Client: This site on a cystatin-B-like protein from Misgurnus anguillicaudatus puts greasy aromatic side chains beside an acidic loop. How does an antibody Fv cover the one without stranding the charges of the other?

Target: MASNWSSEKEATPEIQEICNRMKPFAEGSVGLTFSVFIAKQYIFQFNEDTHKMKYSIRVQGQDYYIHLEVAKSPVEELKFINCLLPRTADDPLPHF

Starting Fv: VH: EVQLQQSGAELVRPGASVKLSCTASGFSSNSRKIHWVKQRPEQGLEWIGRINLGDGSTRYAPKFQDKATITADTSSNTAYLQLSSLTSEDTAVYYCTRIEFEDFELPFYWGQGTTLTVSS VL: DIQMTQTTSSLSASLGDRVTISCRASQDIEGLLNWYQQKPDGTVKLLIYYAKKLSSGVPSRFSGSGSGTDYSLTISNLEQEDIATYFCQQTDKFPRTFGGGTKVEIK

Backbone model:
């Protein structure tokens, strides 16, 4: 099974901005407030036929890491999918 | 350096078949689709179809389903376009194209083109 | 199939002019449109993707606009190297389809 997920990349200011925009949705989904929410690494998947993007992002929180799952398309911009916590820095980013 | 290198010009007779090649190098993304495009001066650009080098799956424009067969050799990152029962309508320049995904960029790369001339 | 129409097949303009090339789709393609430049020697490169996003290495004098069914490519300050044929392509549905092209010449 060929995976079309990218290799792991270091977060950029653009990825941090995605995290900032999704933070309220992640907080709402788990009922927490994140005082630290710093993007560290990410992987992405692109579907050439549909133009849909998926981002799987490792976010550093105060006491643990968070895996943030975000979708994007040219039409829908950004959509929160899920967040997984608690994670460690060594937990692999999920393919979703 | 990203490159799509196409095979050389072909001069063939009507009724024959021809197989054109396109070899990809320097691509870093897992998107492994190679597309073929036909260009004639009065007909413009026409998308023929594409192959996924990863799983061999193909997709064709309906106009070309009985004319074209797209295959691949994944070990060499090469796609092939076979055209059958050649007529003067097949005289054209044929391009291959491929996408590269890096840092939210979506460039579509084009090969240099292969001229096919079908002549008695 | 989605038809892509570039009603102007050829235009002449002077160096320094602002040139606008139109492309119309037979149905809403939701901004999934590319612009390509083909030089006289046959080489083709991507200029614009997703209707408005400038491809890496393309001069900023090129820009794209439009939505729905109506799209355009603008060259803000025509230069000699911009003599080429410009094609739009929709990437919303299969088969991917191209406009007929617009050839830009210097007066």
């Amino acid at each position: 099974m060929a995976s079309n997920w990218s290799s792991e990349k270091e977060a950029t200011p653009e990825i941090q901005e995605i995290c900032n925009r999704m933070k309220p949705f992640a907080e709402g989904s788990v009922g927490l407030t994140f005082s630290v929410f710093i993007a560290k690494q990410y992987i992405f998947q692109f579907n050439e036929d549909t133009h849909k993007m998926k981002y799987s992002i490792r976010v550093q929180g105060q006491d643990y890491y968070i895996h943030l799952e975000v979708a994007k398309s040219p039409v829908e911009e950004l959509k929160f999918i899920n967040c997984l916590l608690p994670r460690t820095a060594d937990d692999p980013l999920p393919h979703f | 350096e990203v490159q799509l290198q196409q095979s050389g010009a072909e001069l063939v007779r009507p009724g024959a078949s021809v197989k054109l090649s396109c070899t990809a190098s320097g691509f870093s993304s897992n998107s492994r689709k190679i597309h073929w495009v036909k260009q004639r001066p009065e007909q413009g650009l026409e998308w023929i179809g594409r192959i996924n080098l990863g799983d061999g799956s193909t997709r064709y424009a309906p106009k070309f389903q009985d004319k074209a067969t797209i295959t691949a050799d994944t070990s060499s990152n090469t796609a092939y376009l076979q055209l059958s029962s050649l007529t003067s309508e097949d005289t054209a320049v044929y391009y291959c194209t491929r996408i590269e995904f890096e840092d939210f960029e979506l460039p579509f790369y084009w090969g240099q083109g292969t001229t096919l001339t079908v002549s008695s | 199939d989605i038809q892509m129409t570039q009603t102007t097949s050829s235009l002449s303009a002077s160096l320094g002019d602002r040139v606008t090339i139109s492309c119309r789709a037979s149905q809403d393609i939701e901004g999934l449109l590319n612009w390509y430049q083909q030089k006289p020697d046959g080489t083709v490169k991507l200029l614009i993707y997703y209707a408005k996003k400038l491809s890496s290495g393309v001069p900023s004098r090129f820009s794209g606009s439009g939505s729905g069914t109506d799209y355009s490519l603008t060259i803000s300050n025509l230069e000699q190297e911009d003599i080429a044929t410009y094609f739009c392509q929709q990437t919303d549905k299969f088969p991917r389809t191209f406009g007929g092209g617009t050839k830009v010449e210097i007066k």

Consultant: The starting design rests its third heavy-chain loop, CDR-H3, against target F44, F46 and Y55, and surrounds target E48 and D49 with hydrogen-bond donors and positive charges. Numbering runs sequentially along each chain. All structures and binding effects here are computed, not measured. Each trial is compared with the best design so far, the template.

Client: Judge the variant with heavy-chain F101W and light-chain R96N: does predicted binding drop?

Consultant: Yes, sharply, and no reliable complex emerges. In the template, F101 in CDR-H3 lies against target F44 and F46, while R96 in CDR-L3 hydrogen-bonds to the backbone of target E48 and D49. Tryptophan may crowd the rings, or asparagine may fall short of the loop.

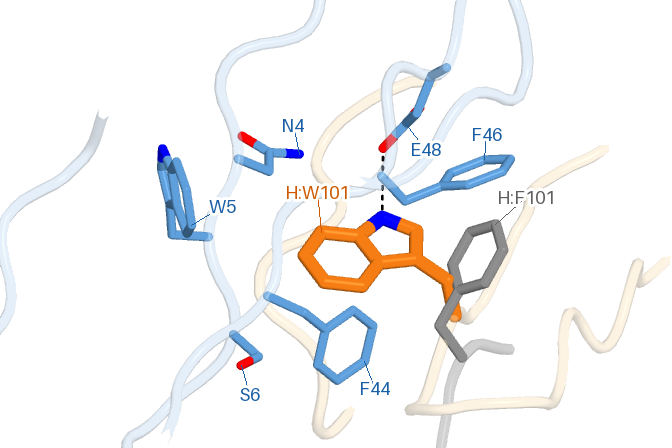
Heavy-chain F101W near target F44, F46 and E48, with the old side chain gray, the new one orange and target residues blue. Here and below, any dashes link polar atoms that lie close in one sampled model; only those that persist from model to model count as bonds in the text.

Client: Do heavy-chain F101Y and F104Y make this a better binder?

Consultant: No, a worse one is predicted. Y101 keeps target F44 and F46. But F104 touches target E14, I15 and Y55, whereas Y104 only grazes Y55. The added hydroxyl may suit that partly greasy spot poorly.

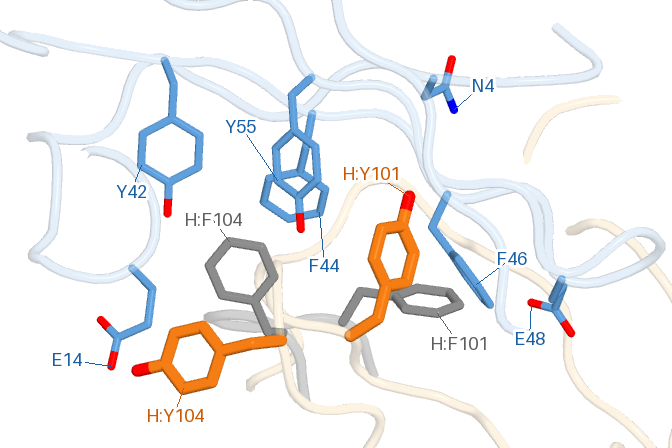
Heavy-chain F104Y and F101Y with target E14, F44, F46 and Y55.

Client: Would it bind better or worse after heavy-chain I99K and F104W?

Consultant: Far worse, the prediction says, with no dependable placement. I99 in CDR-H3 sits against target E48, so lysine looks complementary, but it may lack room or end up buried unpaired. Tryptophan could also overfill the space F104 occupies.

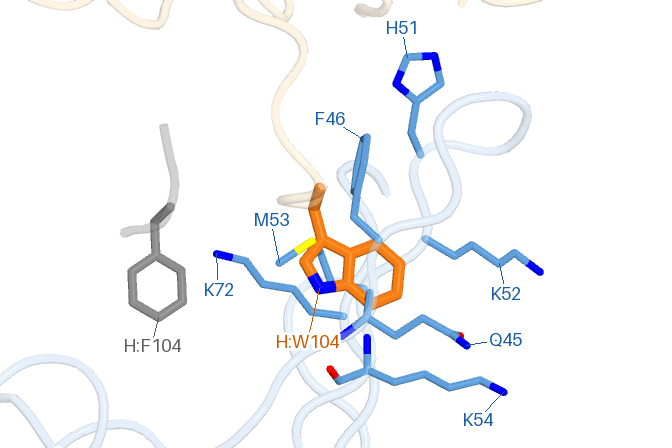
Heavy-chain F104W overlaid on the template's pose, near target F46, H51, M53 and K72.

Client: Will heavy-chain L106S and light-chain F94L let it engage the target more strongly?

Consultant: No, much less strongly in the model, and the arrangement becomes uncertain. L106 in CDR-H3 covers target F46, and F94 in CDR-L3 leans on target D49. Both swaps shrink a nonpolar surface, which plausibly loosens the fit.

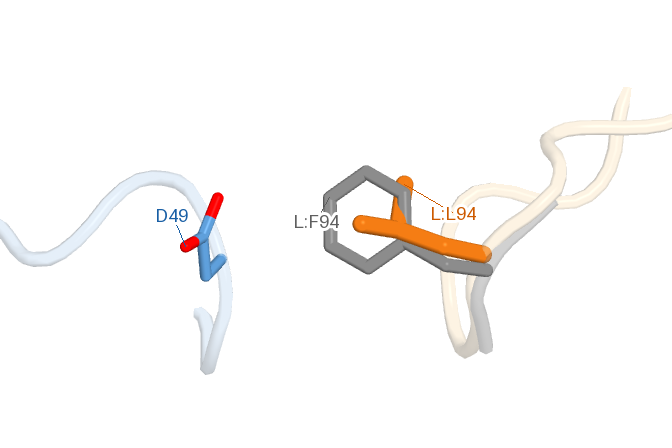
Light-chain F94L overlaid on the template's pose, beside target D49.

Client: Judge heavy-chain F101I with light-chain T91Y: does predicted binding drop?

Consultant: Yes, steeply, leaving no trustworthy structure. T91 in CDR-L3 hydrogen-bonds to target H51, and a bulky tyrosine could disrupt that close fit. Isoleucine keeps position 101 greasy for target F44 and F46, but its own effect cannot be separated.

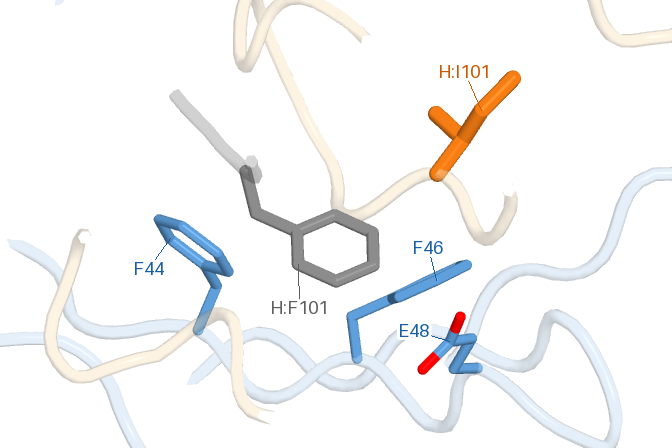
Heavy-chain F101I overlaid on the template's pose, with target F44, F46 and E48.

Client: Do heavy-chain F101V and light-chain E30K make it a better binder?

Consultant: Yes, they are predicted to, and this becomes the template. V101 still meets target F44 and F46, so a ring is not required there. Position 30 in CDR-L1 touches target V75 with either charge. Heavy-chain R32 gains target N4, and light-chain K53 no longer sits near the like charge of target K72, though heavy-chain I99 loosens from E48. The Fv may settle more comfortably, but neither swap can claim that alone.

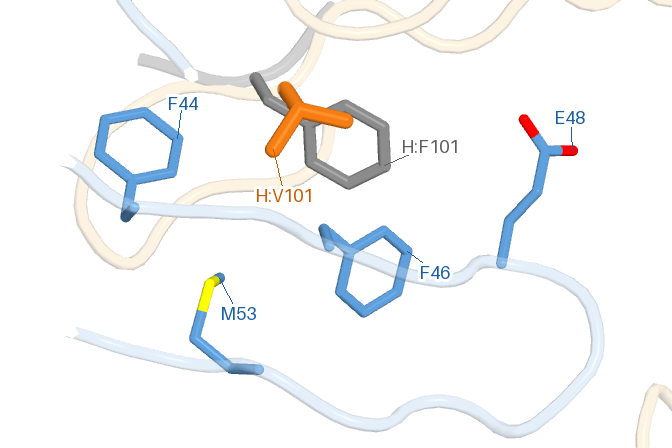
Heavy-chain F101V with target F44, F46, E48 and M53.

Client: Would it bind better or worse after heavy-chain L106F and light-chain Y50W?

Consultant: Much worse, apparently, as the model finds no convincing fit. Y50 in CDR-L2 hydrogen-bonds to target H51 and rests against H51 and P74. Tryptophan removes its hydroxyl and adds bulk, while phenylalanine at 106 may crowd target F46.

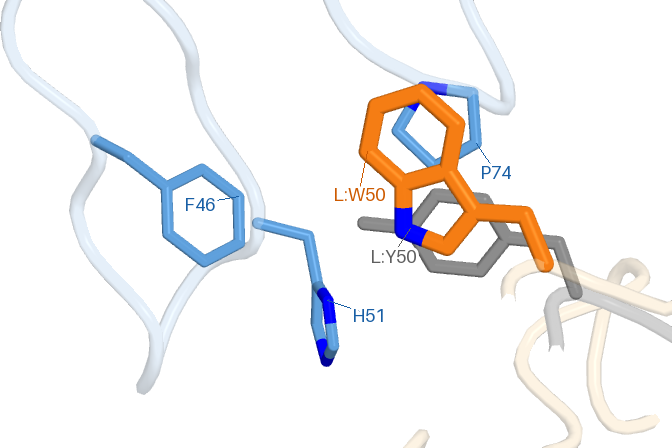
Light-chain Y50W with target F46, H51 and P74.

Client: Will heavy-chain V101S and light-chain F94L let it engage more strongly?

Consultant: No, far less strongly by prediction, with its position unresolved. Serine offers target F44 and F46 little nonpolar surface, and leucine removes the flat face beside target D49. F94L has now appeared in two large setbacks, though never alone.

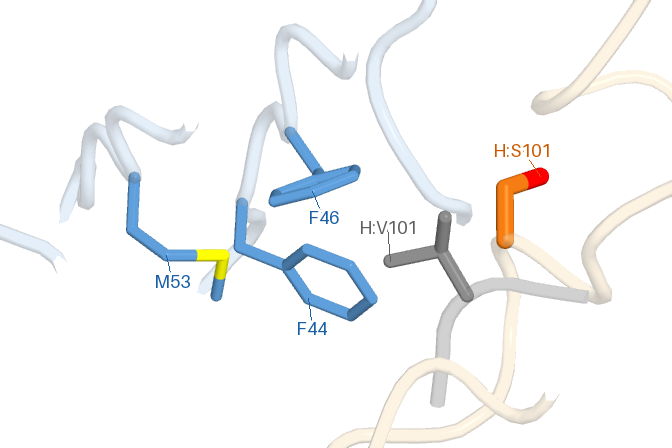
Heavy-chain V101S with target F44, F46 and M53.

Client: Judge heavy-chain H35N with I99V: does predicted binding drop?

Consultant: No, it holds about steady, and the template stays. N35 in CDR-H1 preserves the histidine's hydrogen bond to target E48, and V99 rests against E48, which I99 only brushes. Heavy-chain K33 trades its E48 contact for a hydrogen bond to target N47, while heavy-chain S29 and S31 lose bonds to N4 and E48. The changes seem to balance.

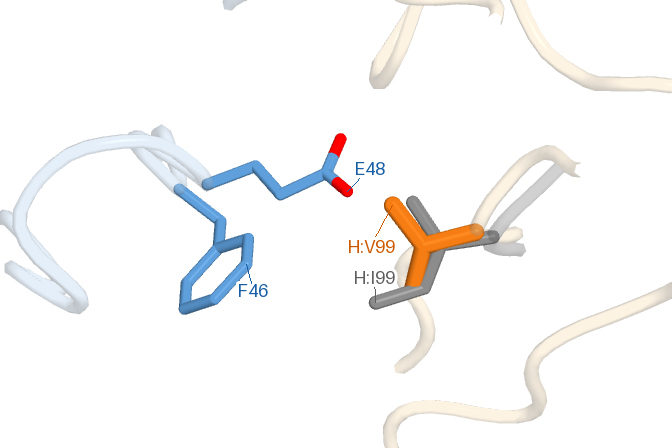
Heavy-chain I99V with target F46 and E48.

Client: Do light-chain K30E and F94S make it a better binder?

Consultant: No, a worse one in the model. The restored E30 still touches target V75, but S94 lets go of D49. Light-chain T91 and R96 also lose hydrogen bonds to target H51 and D49. The ring may brace CDR-L3, although the charge reversal could contribute.

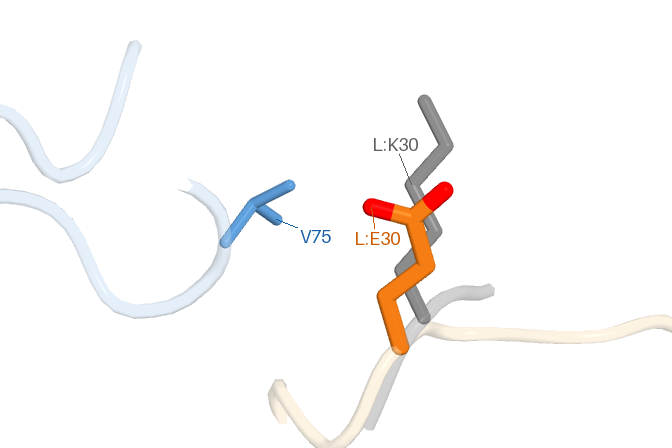
Light-chain K30E beside target V75.

Client: Would it bind better or worse after light-chain Y50S and R96N?

Consultant: Far worse is the expectation, with no credible complex. Serine cannot span target H51 and P74 as tyrosine does, and asparagine lacks arginine's reach and charge toward E48 and D49. Two anchors probably weaken together.

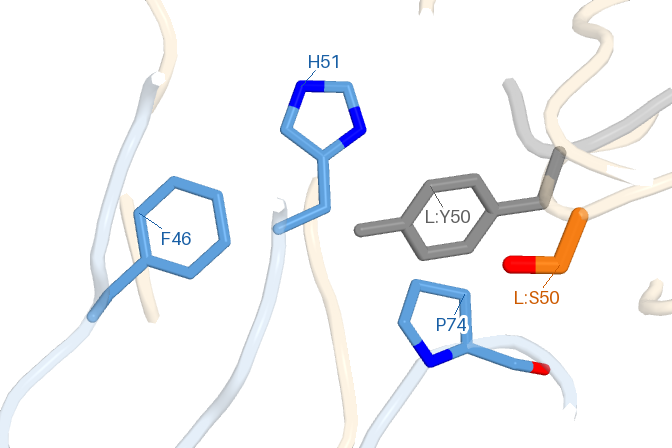
Light-chain Y50S with target F46, H51 and P74.

Client: Will heavy-chain N30F and light-chain R96Y let it engage more strongly?

Consultant: No, much less strongly, the model suggests, and it cannot place the Fv reliably. N30 in CDR-H1 fits against target S6 and F44, where a ring may be too large. Tyrosine at 96 gives up the positive group facing the acidic loop.

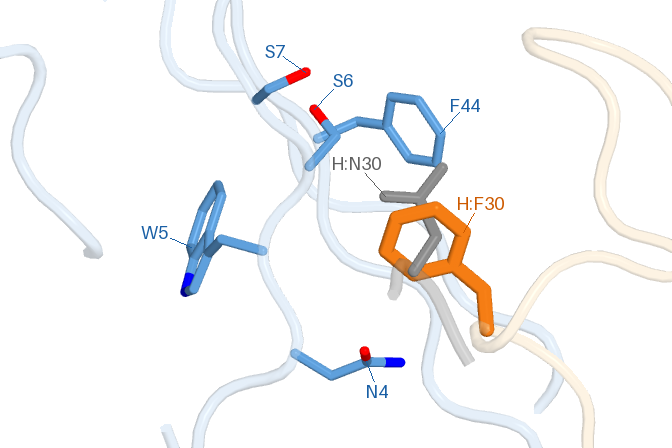
Heavy-chain N30F with target N4, W5, S6 and F44.

Client: Judge heavy-chain F104I with light-chain F94E: does predicted binding drop?

Consultant: Yes, it drops. I104 retains target E14 and Y55, but E94 puts a negative charge beside target D49, and heavy-chain R50 in CDR-H2 loses its salt bridge to that residue. Repulsion is a likely cause, despite a new salt bridge from light-chain R96 to target E48.

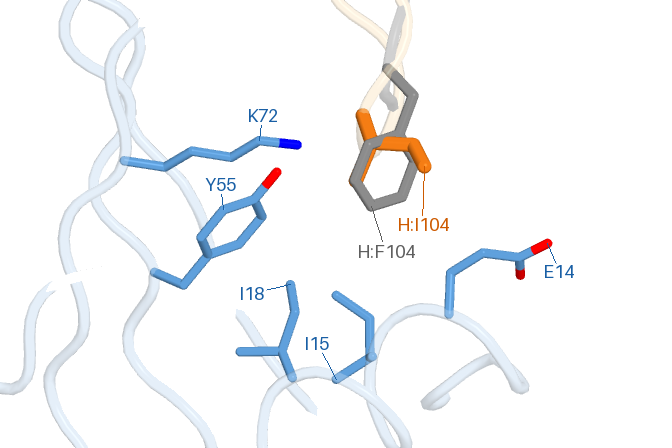
Heavy-chain F104I with target E14, I15, I18 and Y55.

Client: Do heavy-chain I99Y and light-chain K30W make it a better binder?

Consultant: No, a far worse one is predicted, without a well-defined complex. I99 only skims target F46 and E48, but that need not mean there is room for tyrosine. Tryptophan adds bulk by target V75 and removes a charge. Either could be responsible.

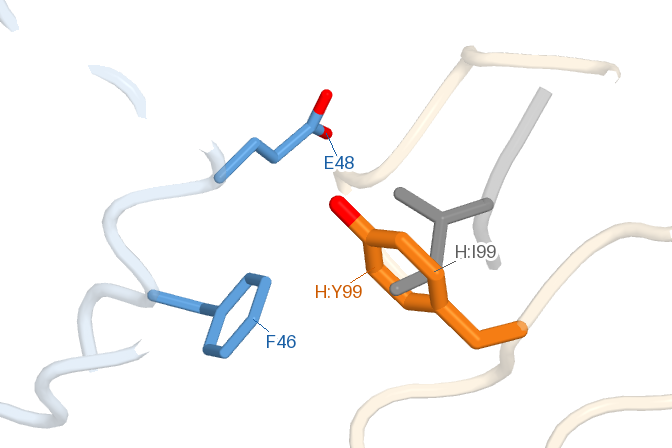
Heavy-chain I99Y with target F46 and E48.

Client: Would it bind better or worse after heavy-chain R32I and K33Y?

Consultant: Better, by prediction, so both CDR-H1 swaps enter the template. I32 keeps the contact with target N4. Y33 gives up lysine's salt bridge to target D49 and lies against both E48 and D49. Heavy-chain N30 shifts from target F44 toward N4, while S29 and S31 lose hydrogen bonds. With arginines still nearby, the acidic loop may gain more from a fitted ring than from another charge, though I32 could share the credit.

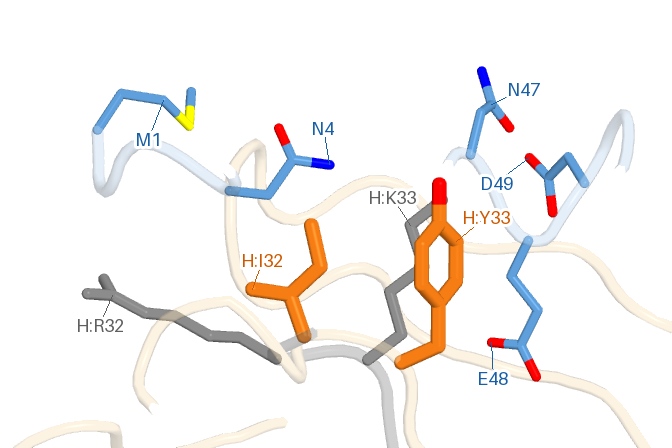
Heavy-chain K33Y and R32I with target N4, N47, E48 and D49.

Client: Will heavy-chain N30D and light-chain R96K let it engage more strongly?

Consultant: No, far less strongly in the model. D30 keeps target S6 and exchanges N4 for F44. K96 loses the backbone hydrogen bonds to target E48 and D49, merely brushing E48 and H51, and light-chain T91 loses a bond to H51. Charge alone seems insufficient at 96, where arginine's broad tip can donate several hydrogen bonds. The new acid at 30 may also cost something.

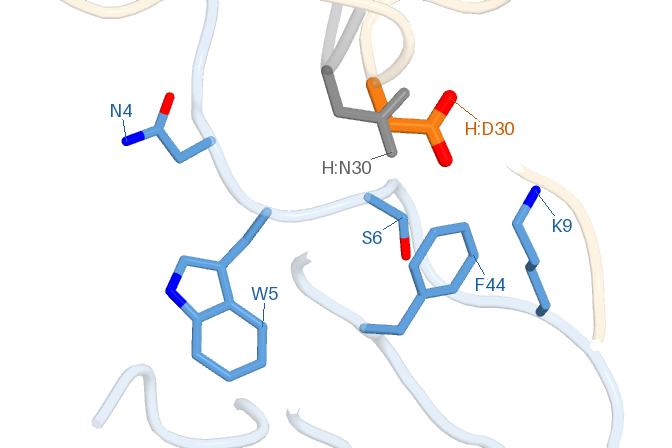
Heavy-chain N30D with target N4, S6, K9 and F44.

Client: Judge heavy-chain D103P with F108E: does predicted binding drop?

Consultant: No, it climbs, and both CDR-H3 swaps are kept. D103 hydrogen-bonds to target Y42, whereas P103 nestles against Y42 and F44 and makes a backbone hydrogen bond to Y55. Proline plausibly suits these rings and stiffens the loop. F108 only grazes target E48, and E108 has no lasting contact, so its role is unclear. Light-chain R96 exchanges its bond to the D49 backbone for a salt bridge with E48.

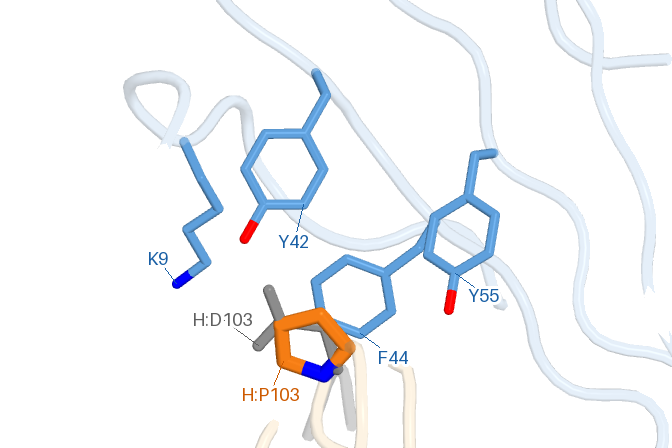
Heavy-chain D103P with target K9, Y42, F44 and Y55.

Client: Which design comes out best overall?

Consultant: That one, carrying heavy-chain R32I, K33Y, F101V, D103P and F108E with light-chain E30K. It is predicted to bind far better than the start, with a confidently modelled interface.

Final Fv: VH: EVQLQQSGAELVRPGASVKLSCTASGFSSNSIYIHWVKQRPEQGLEWIGRINLGDGSTRYAPKFQDKATITADTSSNTAYLQLSSLTSEDTAVYYCTRIEVEPFELPEYWGQGTTLTVSS VL: DIQMTQTTSSLSASLGDRVTISCRASQDIKGLLNWYQQKPDGTVKLLIYYAKKLSSGVPSRFSGSGSGTDYSLTISNLEQEDIATYFCQQTDKFPRTFGGGTKVEIK

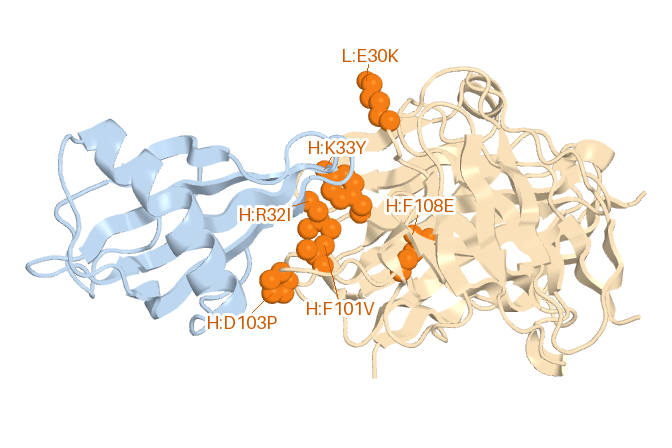
The whole final complex, with the target pale blue, the binder pale orange and side chains that differ from the start as orange spheres.

Client: So what does this target want from a binder?

Consultant: The predictions favor compact nonpolar side chains over target Y42, F44 and F46, supplied by heavy-chain V101, P103 and L106, with heavy-chain F104 reaching target E14, I15, I18 and Y55. Around target E48 and D49, they favor arginines at light-chain 96 and heavy-chain 50, a hydrogen-bond donor at heavy-chain 35, a small aliphatic residue at heavy-chain 99, and rings at heavy-chain 33 and light-chain 94. Light-chain Y50 and T91 hydrogen-bond to target H51, while heavy-chain N30 and I32 meet the target's N-terminal loop.

Because the swaps come in pairs, the cautions are inferences. The predictions disfavor replacing light-chain R96 or Y50, putting an acid beside target D49, leaving target F44 and F46 facing serine, and forcing larger rings into positions that already fit.